The target was a DUF448 domain-containing protein from the Terrabacteria group, possibly a single domain of it: MKKIPMRRCLVSGEMLPKKELLRIVKTPDGHLKVDATGKLNGHGGYLKKDFQILEMAIKRKTLEKVFGMPVEATLYEEIKRLI

The starting binder was a nanobody of 126 residues: QVQLQESGGGLVQAGGSLRLSCAASGGTDDLIRMAWFRQAPGKAREFAAGIYLISGNTDYEDSVKGRFTISRDNAKNTMYLQMNSLKPEDTAVYYCAAEELLFPSDEGGTIRYNYWGKGTQVTVSS

Predicted complex (target, then binder):
Amino acid sequence: MKKIPMRRCLVSGEMLPKKELLRIVKTPDGHLKVDATGKLNGHGGYLKKDFQILEMAIKRKTLEKVFGMPVEATLYEEIKRLI
Amino acid sequence: QVQLQESGGGLVQAGGSLRLSCAASGGTDDLIRMAWFRQAPGKAREFAAGIYLISGNTDYEDSVKGRFTISRDNAKNTMYLQMNSLKPEDTAVYYCAAEELLFPSDEGGTIRYNYWGKGTQVTVSS
Repeated sequence: MKKIPMRRCLVSGEMLPKKELLRIVKTPDGHLKVDATGKLNGHGGYLKKDFQILEMAIKRKTLEKVFGMPVEATLYEEIKRLI
Repeated sequence: QVQLQESGGGLVQAGGSLRLSCAASGGTDDLIRMAWFRQAPGKAREFAAGIYLISGNTDYEDSVKGRFTISRDNAKNTMYLQMNSLKPEDTAVYYCAAEELLFPSDEGGTIRYNYWGKGTQVTVSS
């Protein structure tokens, strides 16, 4: 029996298959990046690949709160492209 | 800080119905989940029903499925538990609980309830 990797979405709080999620990482040098491969070093969190979830994250400033830093519009545009 | 207040408990005969309410106040904008737990005399507190606040998805303990319905009024920050076909074994103190998810984890998340109400007594007589 194989366990499907599951992670919590930062916005909805639901456990979802990892493949339905985008990993966002604050790298050790202090940059916030989308981690499409899962290989970036750093402390991370996950967002469901969903435009309504992204809109909610922007509105609630979820990433700013979680990572303790400003979030650039270019990061949000990259997330949109990968949904 | 979030505060939770239950109401609607009482005495009801077996087969009857009750509707519990849980009003949330304070800094509620970051809540992601609310739930009802219950504690029967001499037993551990146990999960009964839960709702994810953004998706609306619900889940239930097997012993209450089909009889209890959890719902929410976003405009009033109020969660409800409609309890139908009540049985004496449903007698318990019912607690409202809520979760904020403020700290991410690269590992699988554990549901942890940050806030608890003081409880409301439900007594079902035979």

Residues are numbered sequentially along each chain, without an antibody numbering scheme. All structures and outcomes were computed from models of the binding interface, and none was measured.

The site comprised the target's strand and loop residues R8 to M15 and neighbouring helical residues between I53 and V66. In the starting nanobody, D30 of CDR1 formed a salt bridge with target K65. In CDR2, Y52 lay against G13 and E14, I54 met V11 and R60, and S55 and N57 hydrogen-bonded to E14. In CDR3, E99 and L101 engaged R8, P104 rested on V66, and D106 reached R7, R23 and G44. All mutations below were in the nanobody.

## Round 1: positions 54 and 110

Modeling suggested that, upon I54->V + T110->K, the binder gained considerable affinity, and both mutations were kept. Shorter by one carbon, V54 still met target V11 but exchanged R60 for S12 and M56, perhaps seating better on this partly hydrophobic patch. Position 110 in CDR3 only grazed target R8 before and after. Neither mutation was tested alone.

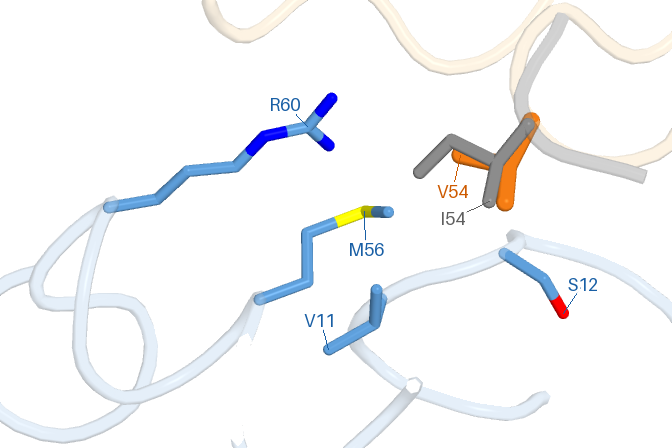
I54->V beside target V11, S12, M56 and R60, with the old side chain gray, the new one orange and target residues blue. These views use one predicted model apiece and draw its polar contacts as dashes; the discussion ignores those that don't recur across predictions.

## Round 2: position 111

The predicted consequence of I111->K was weakened binding, and it was discarded. The isoleucine in CDR3 had brushed target R8, whereas the lysine found no stable partner. Binder I32 gained contact with target S12, but binder S105 lost its backbone hydrogen bond to G44, so the charge may have disturbed the loop.

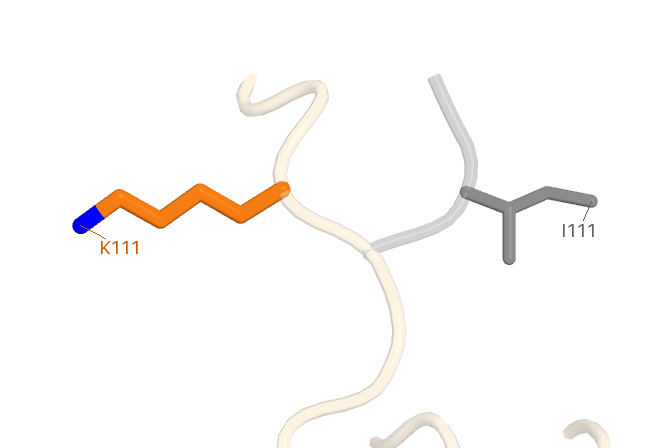
I111->K, with the old binder overlaid on the new pose and no target residue near enough to draw.

## Round 3: position 109

Relative to the best design so far, G109->D left the modelled association about the same and was not retained. The glycine in CDR3 had skimmed target R8 and M15. The aspartate settled against M15 without forming a salt bridge to R8.

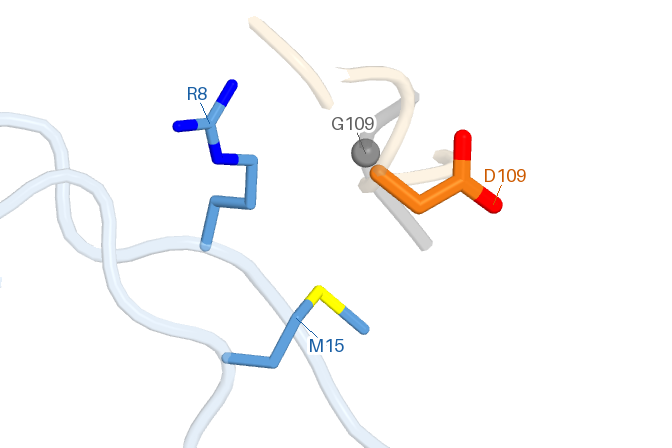
G109->D with target R8 and M15.

## Round 4: positions 52 and 57

The Y52->N + N57->D variant's predicted affinity sank far below that of the best design so far, and it was dropped. Its pose was too uncertain to assign contacts. The pair removed a ring from target G13 and E14 and replaced a hydrogen-bond partner of E14 with a like charge, either of which could have been costly.

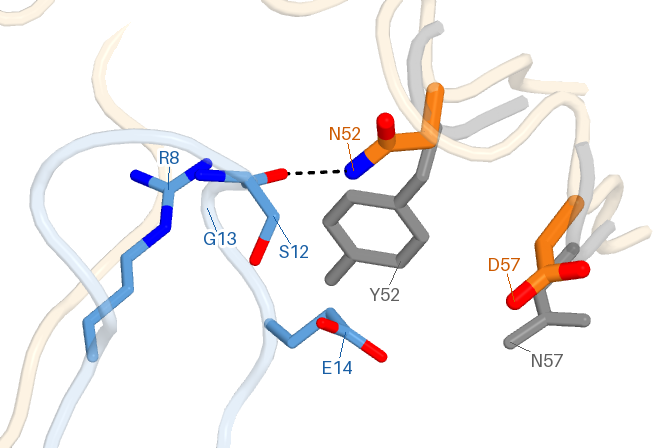
Y52->N + N57->D with target R8, S12, G13 and E14.

## Round 5: positions 54 and 106

Upon V54->Y + D106->S, the modelled binder lost much affinity, and neither was kept. The bulky tyrosine met target S12 and I53 but gave up V11 and M56. The serine merely grazed G44, lacking the aspartate's salt bridge to R23 and hydrogen bonds to R7 and G44. Binder S105 also released G44, although D29 gained a backbone hydrogen bond to target R60.

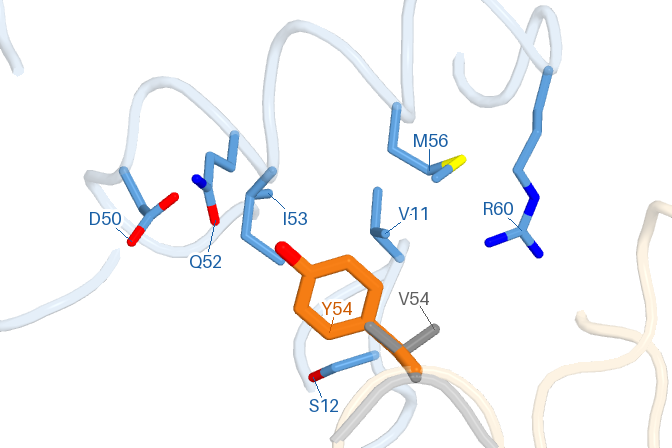
V54->Y with target V11, S12, I53, M56 and R60 among the residues drawn.

## Round 6: position 104

The computed consequence of P104->L was weaker binding, so proline stayed. It had rested on target V66 and F67, whereas leucine lay against R8 and L10. Binder K110 gained a backbone hydrogen bond to R8, but S105 lost its bond to G44, and D106 its bonds to R7 and R23. The new contacts apparently did not repay this rearrangement of CDR3.

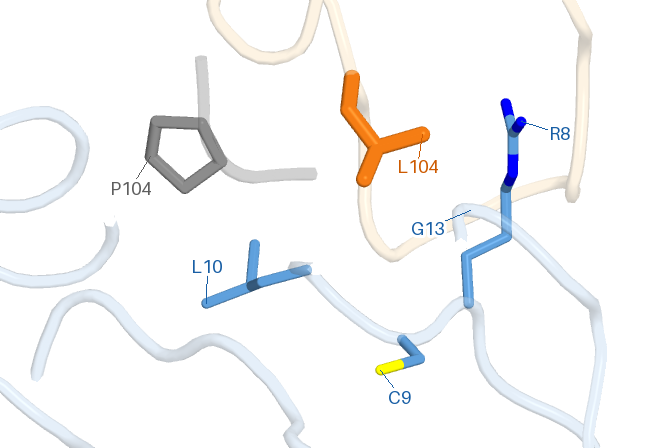
P104->L with target R8, C9, L10 and G13, the old binder overlaid on the new pose.

## Round 7: positions 30 and 106

Relative to the best design so far, D30->T + D106->R weakened the predicted association and was set aside. Threonine still touched target K65 but could not form a salt bridge. Arginine made a backbone hydrogen bond with target Y46, yet brought positive charge close to R23, the aspartate's former partner. Losing either charge pair might explain the result.

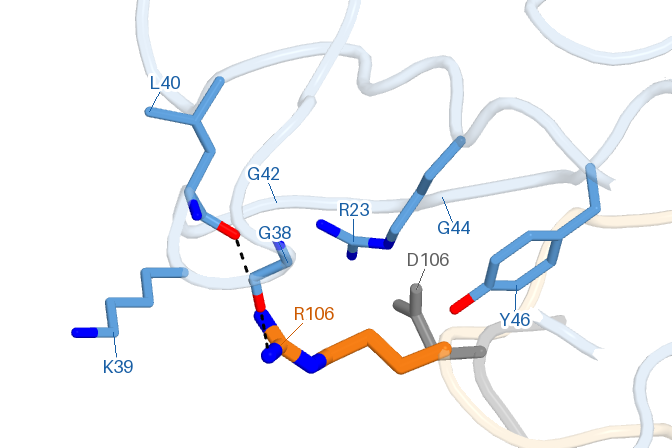
D106->R with target R23, G44, Y46 and nearby residues.

## Round 8: position 52

The Y52->Q variant's computed affinity fell far below that of the best design so far, and tyrosine was retained. No reliable pose emerged. This single mutation suggested that a flexible amide could not replace the ring over target G13, where the absence of a side chain lets a flat group approach the backbone.

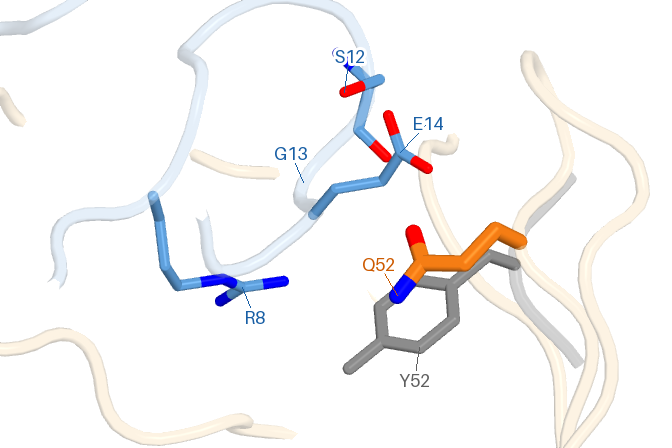
Y52->Q with target R8, S12, G13 and E14.

## Round 9: position 104

Modeling suggested that, upon P104->M, the binder gained affinity, and this became the best design so far. Like leucine, methionine left target V66 and F67 for R8 and L10, with the same bonds lost at binder S105 and D106. Here, however, binder L101 gained contacts with target T62 and V66, and N57 drew against E14. The flexible, unbranched side chain may have let its neighbours settle better.

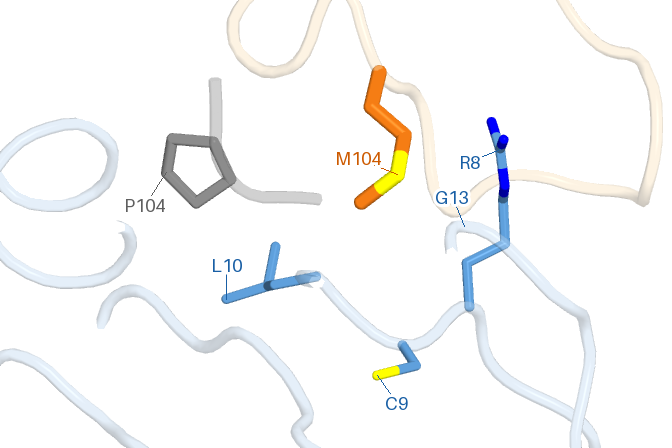
P104->M with target R8, C9, L10 and G13, the old binder overlaid on the new pose.

## Round 10: positions 99 and 101

The predicted consequence of E99->D + L101->P was greatly weakened binding, and both were discarded. The shorter acid lost the salt bridge to target R8, and proline lost the leucine's contacts with L10, T62 and V66. The pose shifted, bringing binder I32 onto target G13 and restoring the bonds of D106 to R7 and R23, apparently without compensating.

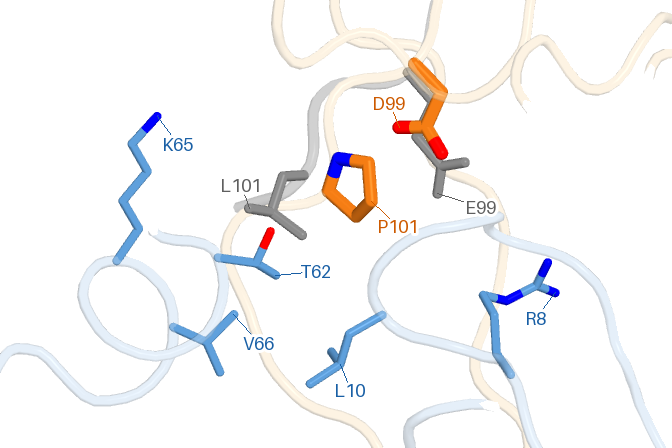
E99->D + L101->P with target R8, L10, T62, K65 and V66.

## Round 11: position 101

Relative to the best design so far, L101->R weakened the modelled association and was not kept. Arginine still lay against target L10 and T62 and hydrogen-bonded to the backbone of L10 and V11, but it lost V66 and placed its charge near R60. Binder D29 gained a backbone hydrogen bond to R60, while D30 no longer rested against K65. A hydrophobic patch bordered by positive charge seemed to suit leucine better.

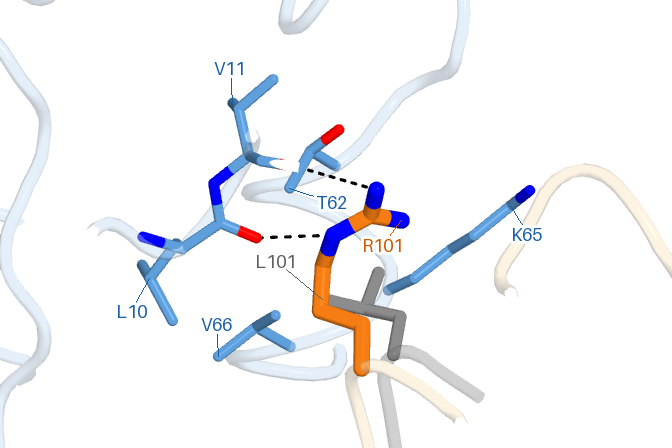
L101->R with target L10, V11, T62, K65 and V66.

## Round 12: positions 55 and 104

The S55->N + M104->I variant's predicted affinity dropped far below that of the best design so far, and it was abandoned. Asparagine preserved the hydrogen bond to target E14, and binder K110 gained a backbone bond to R8. Isoleucine, however, held no lasting contact where methionine had met R8 and L10. Its branched shape was a plausible cause, though the asparagine may have contributed.

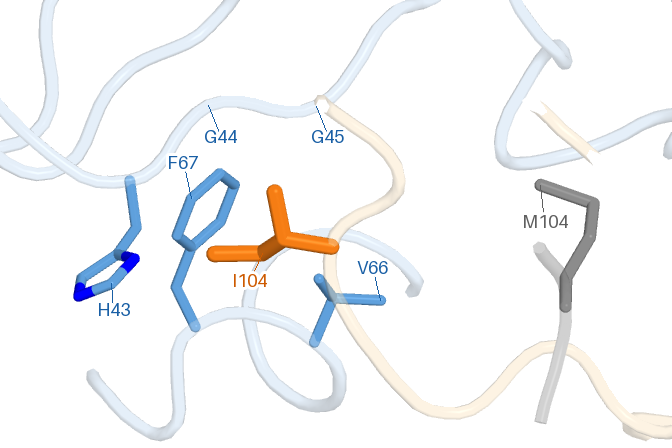
M104->I with target H43, G44, G45, V66 and F67, the old binder overlaid on the new pose.

## Round 13: position 52

Modeling suggested that, upon Y52->F, the binder retained about the same affinity, and tyrosine stayed. Phenylalanine covered target G13 and E14 as before, implying that the ring mattered and the hydroxyl contributed little.

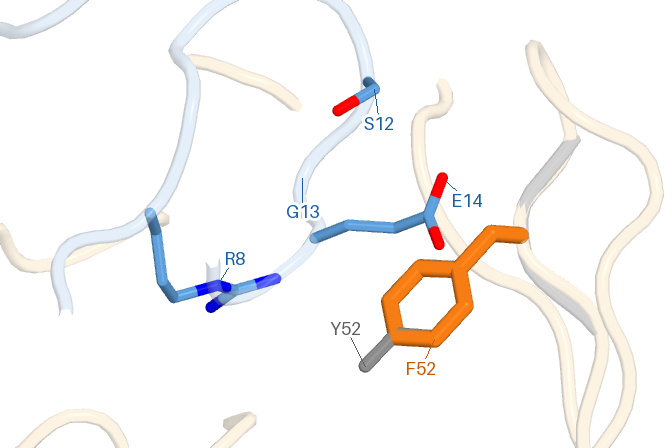
Y52->F with target R8, S12, G13 and E14.

## Round 14: position 54

The computed consequence of V54->M was much weaker binding, so valine remained. Methionine kept target V11, S12 and M56 and added I53, so the contacts did not explain the loss. Taken with the isoleucine and tyrosine variants, the result suggested a preference for a compact side chain.

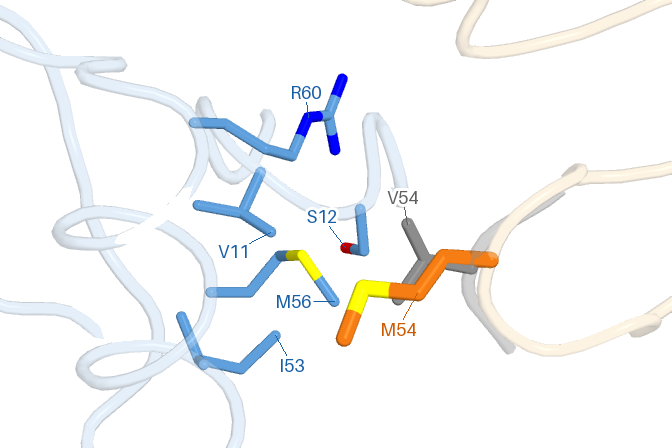
V54->M with target V11, S12, I53, M56 and R60.

## Round 15: positions 52 and 99

Relative to the best design so far, Y52->H + E99->D greatly weakened the predicted association and was dropped. The complex could not be modelled with confidence. Histidine offered target G13 and E14 a smaller, more polar ring, and aspartate had less reach toward R8, but their effects could not be separated.

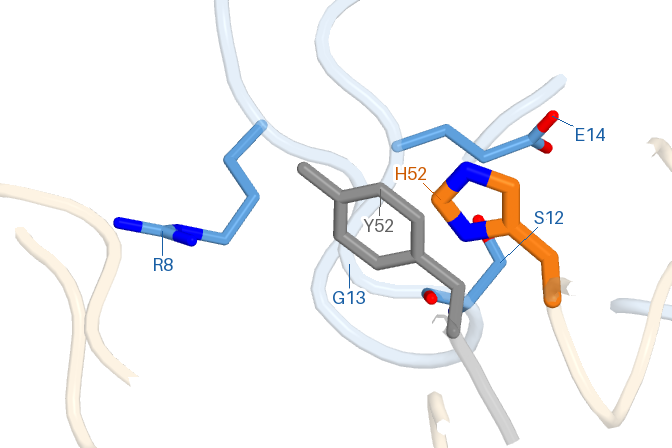
Y52->H with target R8, S12, G13 and E14.

## Round 16: position 55

The S55->H variant's modelled affinity sank far below that of the best design so far, and serine was kept. Histidine hydrogen-bonded to target E14 and pressed against it, while binder N57 lost both its hydrogen bond and its close contact with that glutamate. The larger side chain probably crowded out its neighbour.

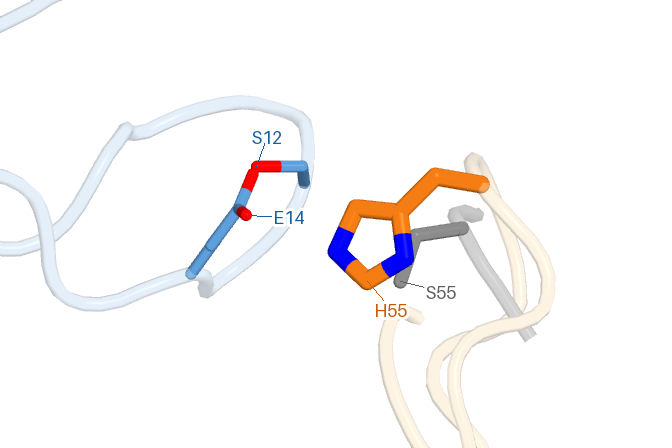
S55->H with target S12 and E14.

## Round 17: positions 32 and 52

Upon I32->L + Y52->W, the modelled binder gained affinity, and both were carried forward. In CDR1, isoleucine had only brushed target R8 and L10 to G13, whereas leucine settled on G13. Tryptophan covered G13 and E14 with a broader ring. Binder K110 gained a backbone hydrogen bond to R8, and N57 lay less closely against E14. Either mutation, or both, may have improved the fit around G13.

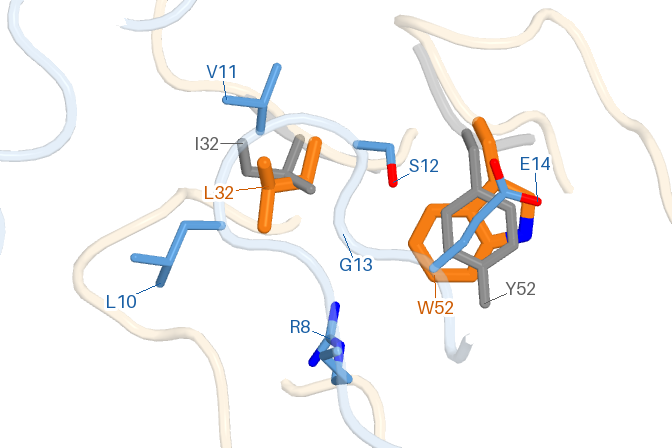
I32->L + Y52->W with target R8 and L10 to E14.

## Round 18: positions 32 and 55

The predicted consequence of L32->N + S55->N was greatly weakened binding, and neither was retained. No dependable pose was obtained. A polar amide may have been a poor cover for target G13, or asparagine too large beside E14.

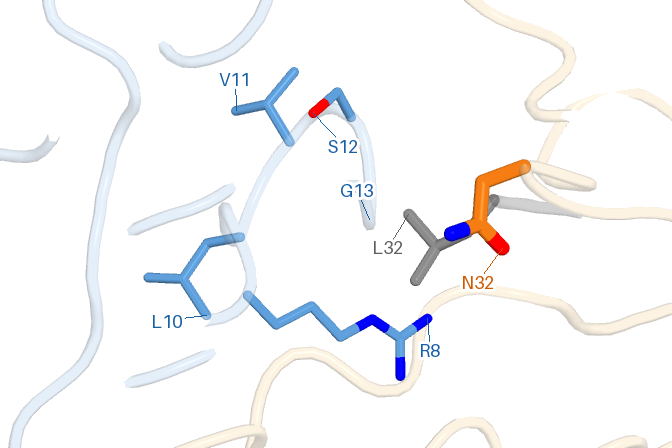
L32->N with target R8 and L10 to G13.

## The resulting design and the target's preferences

The best design overall came from round 17 and carried I32->L + Y52->W + I54->V + P104->M + T110->K. It had a confidently modelled interface and was predicted to bind far better than the starting nanobody.

Its sequence was: QVQLQESGGGLVQAGGSLRLSCAASGGTDDLLRMAWFRQAPGKAREFAAGIWLVSGNTDYEDSVKGRFTISRDNAKNTMYLQMNSLKPEDTAVYYCAAEELLFMSDEGGKIRYNYWGKGTQVTVSS

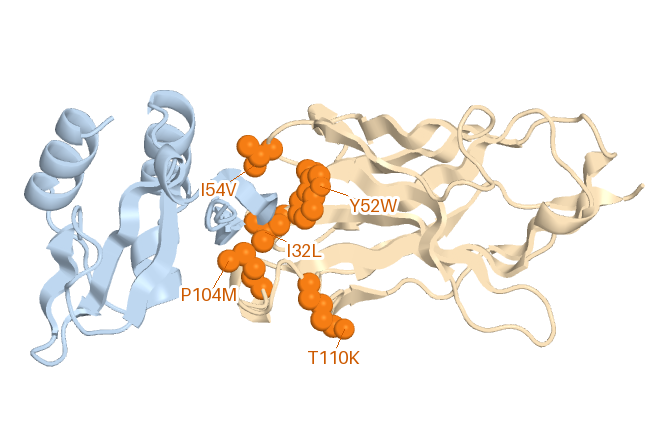
The final complex, with the target pale blue, the binder pale orange and side chains differing from the start as orange spheres.

The predictions favored close cover of the target's R8 to E14 segment. Binder position 52 needed a large, mostly nonpolar aromatic ring over G13 and E14, with leucine at 32 alongside it in the best design. Position 54 suited a compact valine against V11, S12 and M56. In CDR3, leucine at 101 met L10 and V66, and methionine at 104 met R8 and L10.

Polar contacts surrounded this core. The best design paired D30 with target K65 and E99 with R8, offered E14 hydrogen bonds from S55 and N57, and made backbone hydrogen bonds from D29 to R60 and from K110 to R8.

The predictions disfavored glutamine at 52, methionine at 54, histidine at 55, leucine at 104, and positive charge at 101 or 111. Evidence against shortening E99, placing an acid at 57 or removing the charge of D30 came only from paired mutations. Additional contacts did not guarantee improvement, and the favored side chains appeared to be those that fitted without displacing their neighbours.